The target is the small ribosomal subunit protein bS6 from Thermoactinomycetaceae. Its sequence is: MSKYEIMFIVRPNVEEEKLTDARNKIQDVINQRGGQITETNDMGRRRFAYVINHDQQKYHEGLYTVYQFETTDASTLTELDRVINIDDRIIRHLTINLDEK

The site spans several β-strands, the loops beside them and part of a helix. The binder is an antibody Fv with a heavy chain (HC) and a light chain (LC), starting from: VH: EVQLLESGGGLVQPGGSLRLSCAASGFDFSIYDMSWVRQAPGKGLEWVSSINHDGGETYYADSVKGRFTISRDNSKNTLYLQMNSLRAEDTAVYYCARDNVILSGFQGFFGVWGQGTTVTVSS VL: QAVLTQPASLSASPGASASLTCTLRSGLSVDDVMIYWYQQKPGSPPQYLLRYLTDSFKQQGSGVPSRFSGSKDASANAGILLISGLQSEDEADYYCMILLDESNVFGGGTKLTVL

A model of the two together, with the target as the first chain:
């Protein structure tokens, strides 16, 4: 199993229910494809060092969530990317391979 | 074993051109962003260029913009740097680096590095 | 003005601690950026050590000993790499890095000598 991290940033003014829904959707992708979430981190509202442009809007802050997870199935990674790219609540995401080997 | 191996360095005169290659093995090259980072003799690290996993987005340091072209061939697991209009200040060891970001953009950390290839630009 | 400034050299004794600083230029706030740290030994490529945004969002590189840690000094506008329990193999060059406008920016590096 390889170790990964996904950080995603949700629009700063979404309702808590919609933030929870976005988080659940990402967790479901990981879990349904044989992955295992090993750590969760709700980092709350944070400012950026620079402006994020998303859907022709400018954002100076957002709601950060970080999951660390493990998977052996590469489809987990591609499905995460696909699901997030079509979700208009998520203004940025980064998936990082935490293994160096 | 995850490995990156650079080649194509050498001695070139100012104004000349050189093409660097980086052969990747031991991982799925096609899902990672890749970068070139250079280090002049006795100096620090300088980011040069990055390319996203499918080659659709490229980025350059101001010092090389317009002169260098990054590219990749995912069918050959190879990263390239075409360097044109070379200058003495381009003299450095050039490292191939894998950004550990997957599919989603750029800017993780450079978790895998090659051993570097030396470019010397002198008359 | 350089984006990131590191002292050129630092010396410390075996078993002591070393605190390596990475200062951002005015107009940038250290609180808003992830600070990445790399180690480079002579004749070798750099190796990733760790990254630090906050105490609740940081990550140690695979195989990096826990005596390496990151922090920030907001009053100095600086990221900090702390190496405790210094060993002779910790003698190396250390670079900080940040992302700025889709560019990776390295500091000038600090040569750490363990005497």
């Amino acid at each position: 199993m390889s170790k990964y991290e996904i950080m995603f940033i949700v629009r700063p003014n979404v309702e808590e229910e919609k933030l929870t829904d976005a988080r659940n959707k990402i967790q479901d992708v990981i879990n349904q494809r044989g992955g295992q979430i090993t750590e969760t981190n709700d980092m709350g509202r944070r400012r950026f060092a620079y402006v994020i442009n998303h859907d022709q809007q400018k954002y100076h802050e957002g709601l950060y969530t970080v999951y660390q997870f493990e998977t052996t199935d590469a489809s987990t990674l591609t499905e995460l990317d696909r699901v997030i790219n079509i979700d208009d609540r998520i203004i940025r995401h980064l998936t990082i391979n935490l293994d160096e080997k | 074993e995850v490995q990156l191996l650079e080649s194509g360095g050498g001695l070139v005169q100012p104004g000349g051109s050189l093409r660097l290659s980086c052969a990747a093995s031991g991982f799925d090259f096609s899902i990672y962003d890749m970068s070139w980072v250079r280090q002049a003799p006795g100096k620090g690290l300088e980011w040069v260029s990055s390319i996203n996993h499918d080659g659709g987005e490229t980025y350059y340091a101001d010092s090389v913009k317009g002169r260098f072209t990054i590219s990749r061939d995912n069918s050959k697991n190879t990263l390239y740097l075409q360097m044109n209009s070379l200058r003495a200040e381009d003299t450095a060891v050039y490292y191939c680096a894998r950004d550990n970001v997957i599919l989603s953009g750029f800017q993780g950390f450079f978790g895998v590095w090659g051993q570097g290839t030396t470019v010397t630009v002198s008359s | 003005q350089a984006v990131l400034t590191q002292p050129a050299s630092l010396s410390a004794s075996p078993g002591a601690s070393a605190s390596l600083t990475c200062t951002l230029r005015s107009g940038l706030s250290v609180d808003d950026v992830m600070i990445y740290w790399y180690q480079q030994k002579p004749g070798s490529p750099p190796q990733y050590l760790l990254r630090y945004l906050t105490d609740s969002f940081k990550q140690q590189g695979s195989g990096v000993p826990s005596r390496f840690s990151g922090s920030k000094d907001a009053s100095a506008n600086a990221g900090i790499l702390l190496i405790s329990g210094l060993q002779s193999e910790d003698e190396a060059d250390y670079y900080c890095m940040i992302l700025l406008d889709e560019s990776n920016v390295f500091g000038g590096g600090t040569k750490l000598t363990v005497l």

Everything said here about binding, structures and outcomes alike, comes from computational prediction rather than measurement. Residues are numbered sequentially along each chain, without an antibody numbering scheme. Each variant is made from, and compared with, the running best, initially the starting design.

## Variant 1

LC T54 in CDR-L2 only grazes target M43 and R46. What does the acidic mutation LC T54E do?

Result: It is predicted to be tolerated, with no gain, and is not kept. The glutamate forms a salt bridge with target R46, whose benefit may be offset by the cost of shedding water.

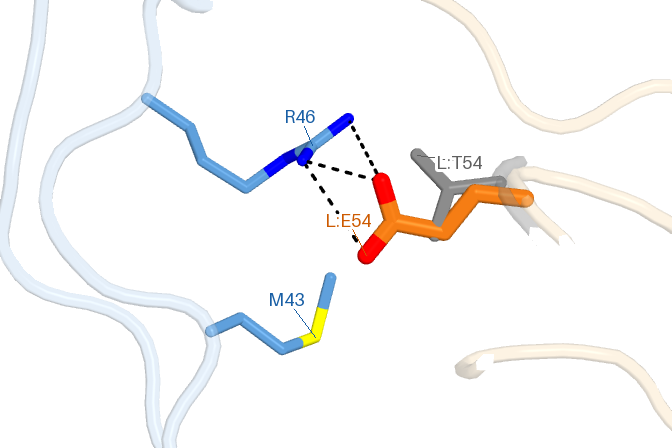
LC T54E beside target M43 and R46, with the old side chain gray, the new one orange and target residues blue. Only one of the repeated predictions is pictured each time, with dashes for its possible hydrogen bonds; the text counts only contacts that most of the models share.

## Variant 2

LC D32 in CDR-L1 rests against target A49, and LC L53 in CDR-L2 against target R46. How do LC D32F and L53F fare together?

Result: The predicted effect is neutral, so the running best stands. The rings add contacts with target R47 and M43, respectively, but LC D31 loses its backbone hydrogen bond to target R46. These changes may cancel.

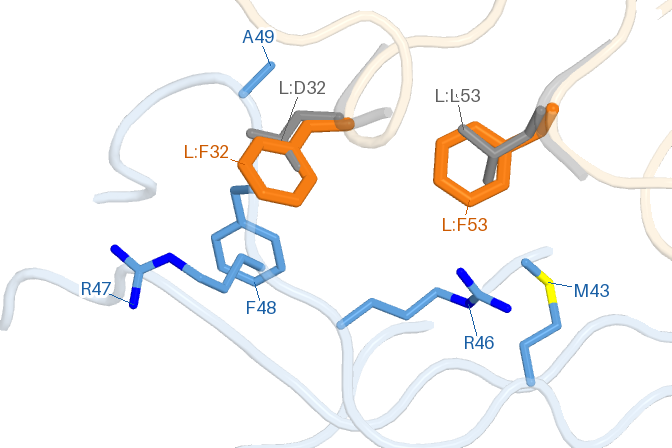
LC D32F and L53F with target M43, R46, R47 and A49.

## Variant 3

Framework residue LC R51 forms a salt bridge with target E5. What happens when LC R51G removes the side chain?

Result: The removal is predicted to be tolerated, but is not carried forward. The bridge disappears, and HC contacts rearrange around target N97, E100 and K101. A new salt bridge from HC R98 to target E100 may compensate.

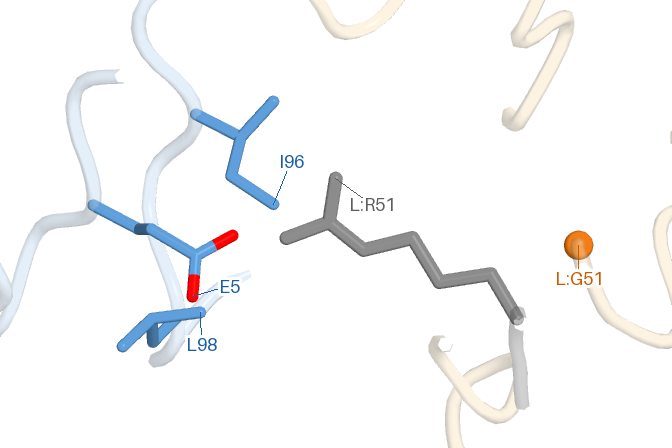
LC R51G near target E5, I96 and L98.

## Variant 4

LC F57 in CDR-L2 lies against target E5, M43 and V66. What follows from LC F57S?

Result: This mutation is predicted to be damaging and is dropped. Of those partners, serine retains only M43, suggesting that this largely nonpolar patch needs a bigger side chain to cover it.

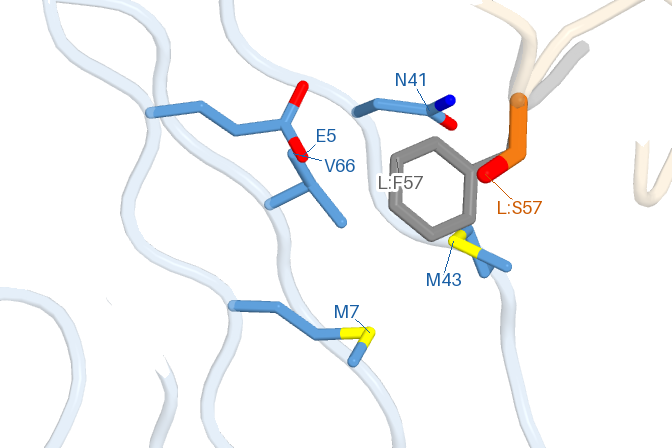
LC F57S with target E5, M43 and V66.

## Variant 5

HC S104 in CDR-H3 touches target H93 and hydrogen-bonds to the backbone of target T95, while LC L99 in CDR-L3 contacts target Y50. How does HC S104L with LC L99F compare?

Result: The pair is predicted to be damaging and is set aside. The binder shifts, the new leucine trades serine's contacts for target R92, and the phenylalanine stays on target Y50. The lost hydrogen bond is a plausible cause, though neither mutation is tested alone.

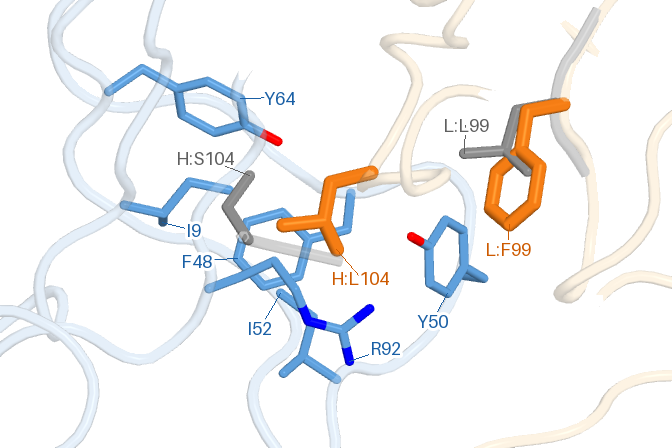
HC S104L and LC L99F near target Y50 and R92, with the old binder overlaid on the new pose.

## Variant 6

HC I102 in CDR-H3 contacts target Y4, L77 and N97, and pairs backbone to backbone with target T95. What does HC I102V, one carbon smaller, change?

Result: Valine is predicted to be advantageous and enters the running best. It keeps the backbone bond and the contact with target L77, giving up the other two. A smaller branched side chain may seat the loop more easily, but the contacts alone do not explain the gain.

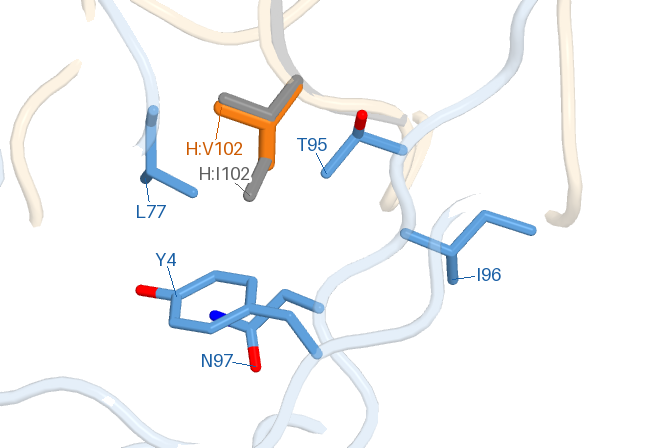
HC I102V among target Y4, L77, T95 and N97.

## Variant 7

LC D32 sits against target A49. What is the effect of LC D32Y alone?

Result: Tyrosine is predicted to be tolerated, leaving the running best unchanged. Like phenylalanine earlier, it reaches target R47 as well as A49, so extra contact here seems to be worth little.

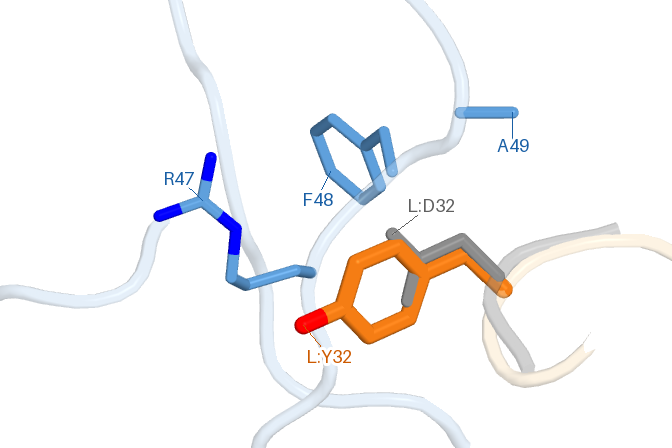
LC D32Y beside target R47, F48 and A49.

## Variant 8

HC Q107 in CDR-H3 brushes target L94, and LC F57 covers target E5, M43 and V66. What comes of combining HC Q107L and LC F57Y?

Result: Together they are predicted to be advantageous, and both are kept. The leucine still only skims target L94. The tyrosine preserves the ring's contacts, adds target M7 and hydrogen-bonds to target E5. An aromatic ring with a polar tip plausibly suits this mixed patch, although the two contributions cannot be separated.

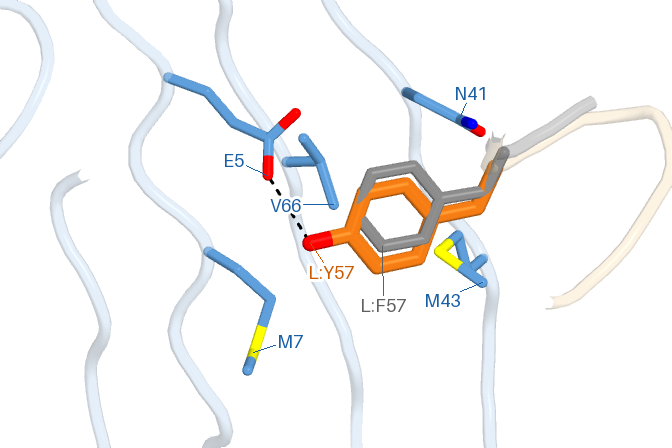
LC F57Y with target E5, M7, M43 and V66.

## Variant 9

LC S56 in CDR-L2 hydrogen-bonds through its backbone to target N41. How does LC S56Y fare?

Result: The prediction is neutral, and serine stays. The bond persists, probably because it does not depend on the side chain.

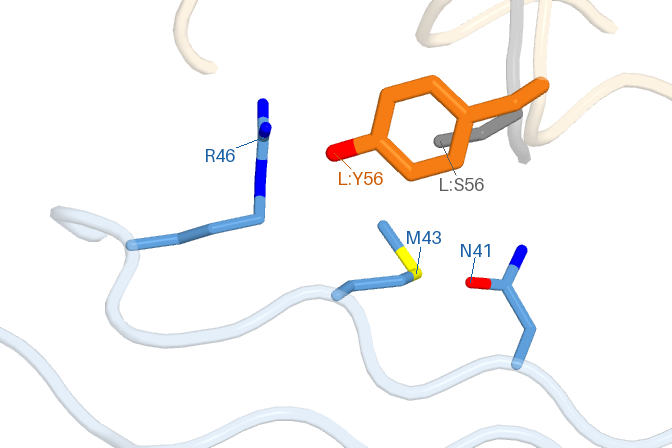
LC S56Y near target N41, M43 and R46.

## Variant 10

HC G108 in CDR-H3 makes glancing contact with target I96. What does HC G108E do?

Result: Glutamate is predicted to be damaging here, so glycine remains. The new side chain hardly reaches target L94, and despite added contacts elsewhere, HC N100 loses a hydrogen bond to the backbone of target N97. The loop may need glycine's small size or flexibility, or a charge may sit poorly beside nonpolar residues.

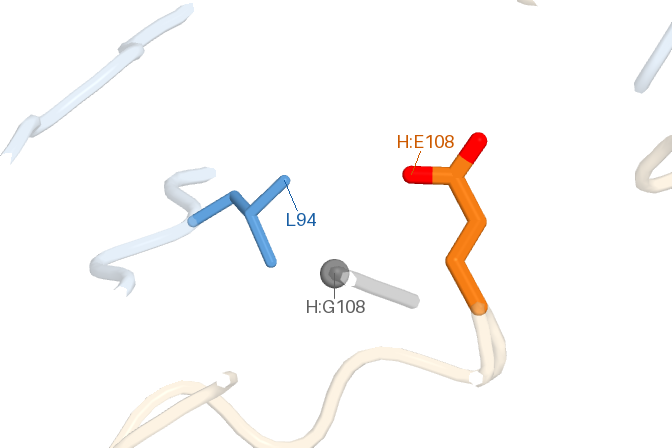
HC G108E near target L94, with the old binder overlaid on the new pose.

## Variant 11

HC V101 in CDR-H3 leans on target L94. What happens with HC V101A?

Result: The mutation is predicted to be tolerated and is not adopted. Alanine only grazes target L94, T95 and I96, which suggests that valine's packing contributes little.

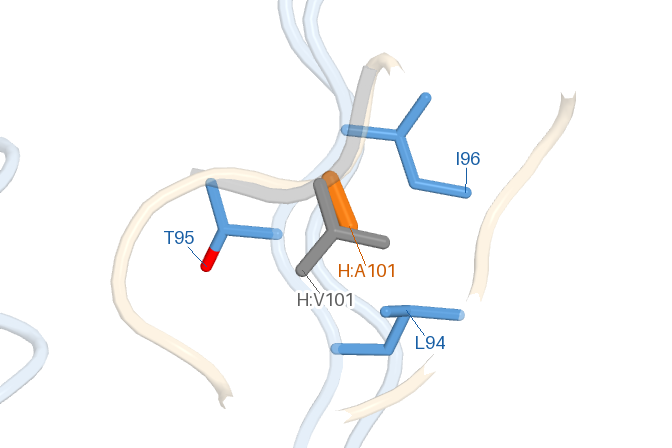
HC V101A alongside target L94, T95 and I96.

## Variant 12

In the running best, LC L99 no longer has a consistent target contact. How does LC L99A compare?

Result: Predicted to be advantageous, this variant becomes the running best. Alanine lightly touches target Y50, while LC D101 gains contact with that ring and a salt bridge to target R92. HC S104 also gains a hydrogen bond to the backbone of target H93. Removing bulk may let neighboring residues settle closer.

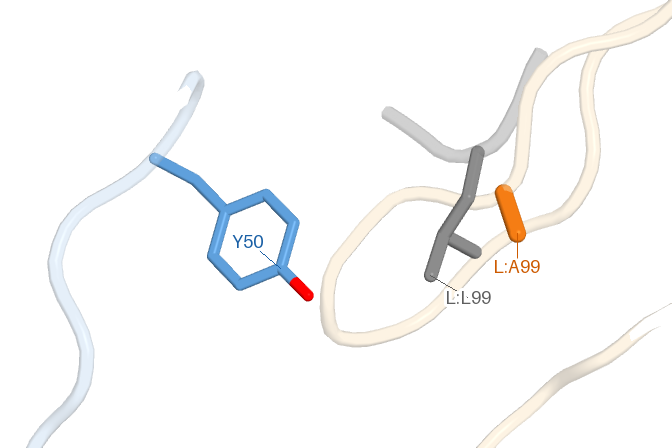
LC L99A beside target Y50.

## Variant 13

HC F106 in CDR-H3 rests on target R92 and L94. What follows from the more polar ring of HC F106H?

Result: Histidine is predicted to be tolerated, and the running best stands. Both contacts loosen, while HC S104 gains target L94 and loses its bond to target H93. Close packing by this ring appears dispensable.

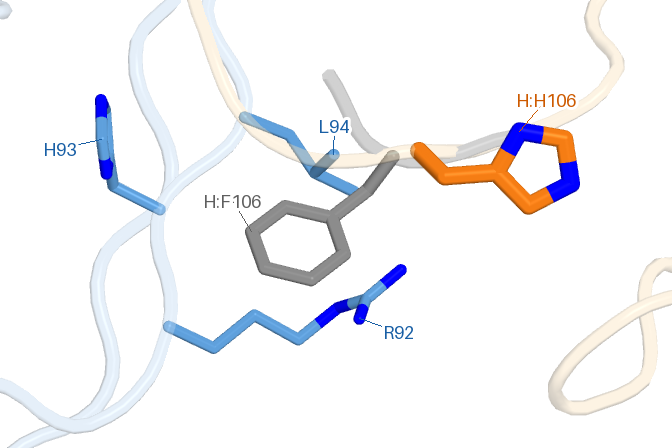
HC F106H with target R92, H93 and L94.

## Variant 14

The backbone of LC D31 in CDR-L1 hydrogen-bonds to target R46. What does LC D31T change?

Result: The swap is predicted to be neutral and is not kept. Some CDR-H3 contacts rearrange, but threonine makes the same backbone bond, so the negative charge seems unnecessary.

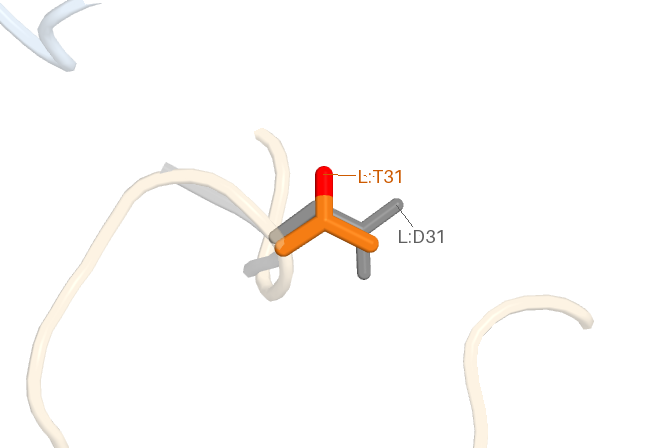
LC D31T, with no target residue near enough to be drawn.

## Variant 15

HC F106 again starts against target R92 and L94. How does HC F106E fare?

Result: Glutamate is predicted to be tolerated, without displacing phenylalanine from the running best. It keeps both contacts and forms a salt bridge with target R92, but LC D101 loses its own. One bridge may simply replace the other.

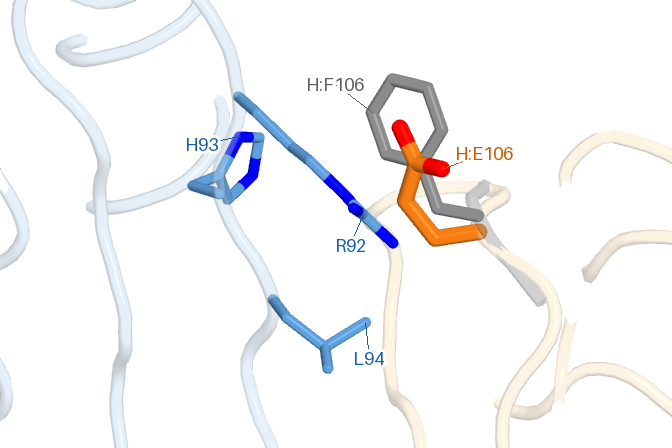
HC F106E with target R92, H93 and L94.

## Variant 16

LC L53 contacts target R46, while LC Y57 covers target E5, M7, M43 and V66 and hydrogen-bonds to that glutamate. What do LC L53Y and Y57L do together?

Result: The combination is predicted to be damaging and is discarded. LC Y53 adds target M43, but LC L57 loses target E5 and M7. Position 57 is the likelier cause, since an earlier variant tolerates a ring at 53, though neither mutation is isolated.

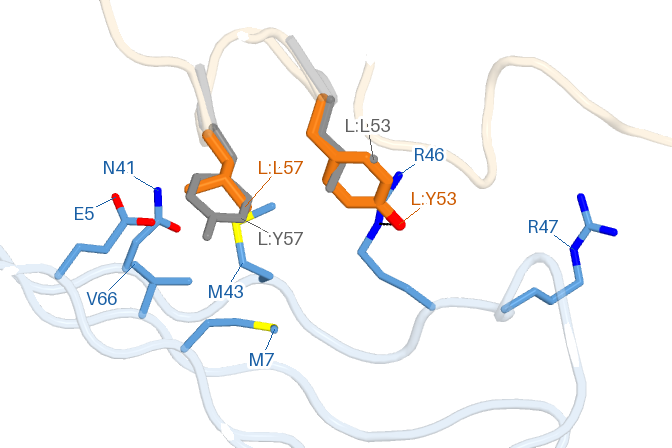
LC Y57L and L53Y with target E5, M7, M43, R46 and V66.

## Variant 17

LC T54 sits just within reach of target M43 and R46. What is the effect of LC T54R?

Result: Arginine is predicted to be damaging, so threonine stays. Some CDR-H3 contacts shift, and the new positive charge lies close to target R46. Repulsion is the likely reason, consistent with glutamate being tolerated here.

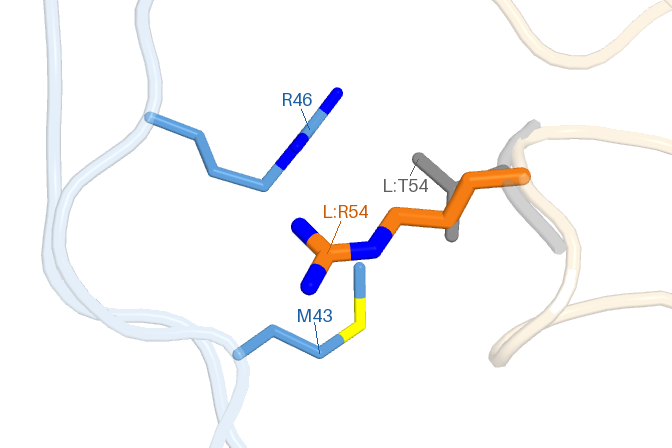
LC T54R beside target M43 and R46.

## Variant 18

HC V101 still contacts target L94. How does HC V101A fare now that LC L99A is present?

Result: Once more it is predicted to be tolerated and is not adopted. Alanine skims target L94, T95 and I96. Nearby, HC V102 regains target L77 while HC S104 and F106 each lose an interaction, perhaps an even trade.

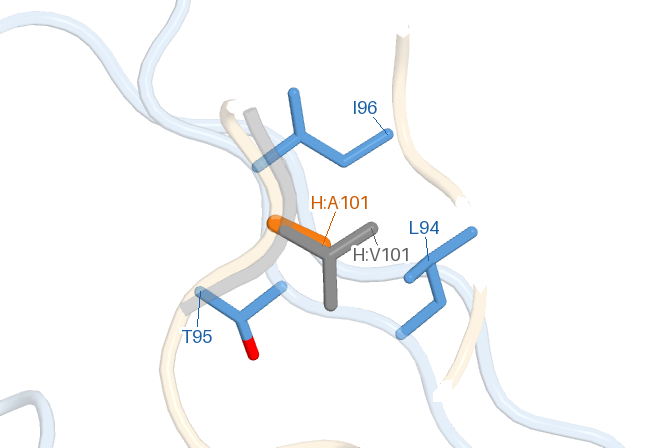
HC V101A near target L94, T95 and I96.

## What this target wants

The overall best is variant 12, which carries HC I102V, HC Q107L, LC F57Y and LC L99A. It is predicted to be far better than the start, and its interface is modelled with confidence. Its sequence is: VH: EVQLLESGGGLVQPGGSLRLSCAASGFDFSIYDMSWVRQAPGKGLEWVSSINHDGGETYYADSVKGRFTISRDNSKNTLYLQMNSLRAEDTAVYYCARDNVVLSGFLGFFGVWGQGTTVTVSS VL: QAVLTQPASLSASPGASASLTCTLRSGLSVDDVMIYWYQQKPGSPPQYLLRYLTDSYKQQGSGVPSRFSGSKDASANAGILLISGLQSEDEADYYCMIALDESNVFGGGTKLTVL

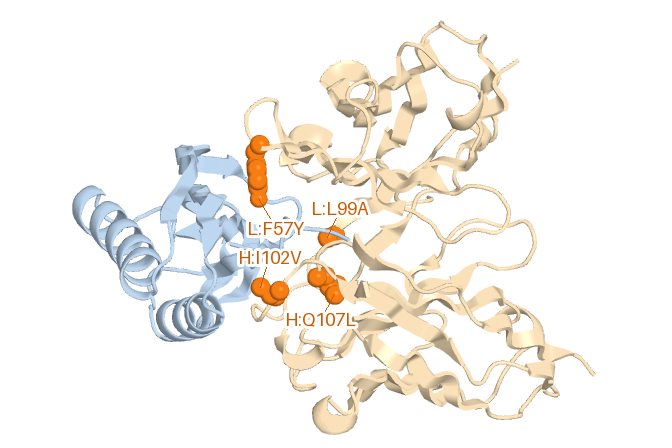
The final complex, with the target pale blue, the binder pale orange and side chains that differ from the start as orange spheres.

CDR-H3 holds the target strand from H93 to N97 through hydrogen bonds made by HC N100, V102 and S104, while HC L103 rests on the helix at target L77, T78 and D81. The predictions favor valine over isoleucine at HC 102, glycine over glutamate at HC 108, and probably serine at HC 104. Leucine at HC 107 is untested alone, and HC N100 and L103 are never varied.

On the light chain, the predictions favor an aromatic ring at LC 57, probably tyrosine, to cover target M7, M43 and V66 and bond with target E5. They also favor a small residue at LC 99, with LC D101 engaging target Y50 and R92.

HC 101 and 106 and LC 31, 32, 51 and 56 accept the substitutions tried, and an added contact or salt bridge does not by itself ensure a predicted gain. The predictions argue against losing the ring at LC 57, placing a positive charge beside target R46, and adding bulk or charge at HC 108 or, less certainly, bulk at HC 104 and LC 99.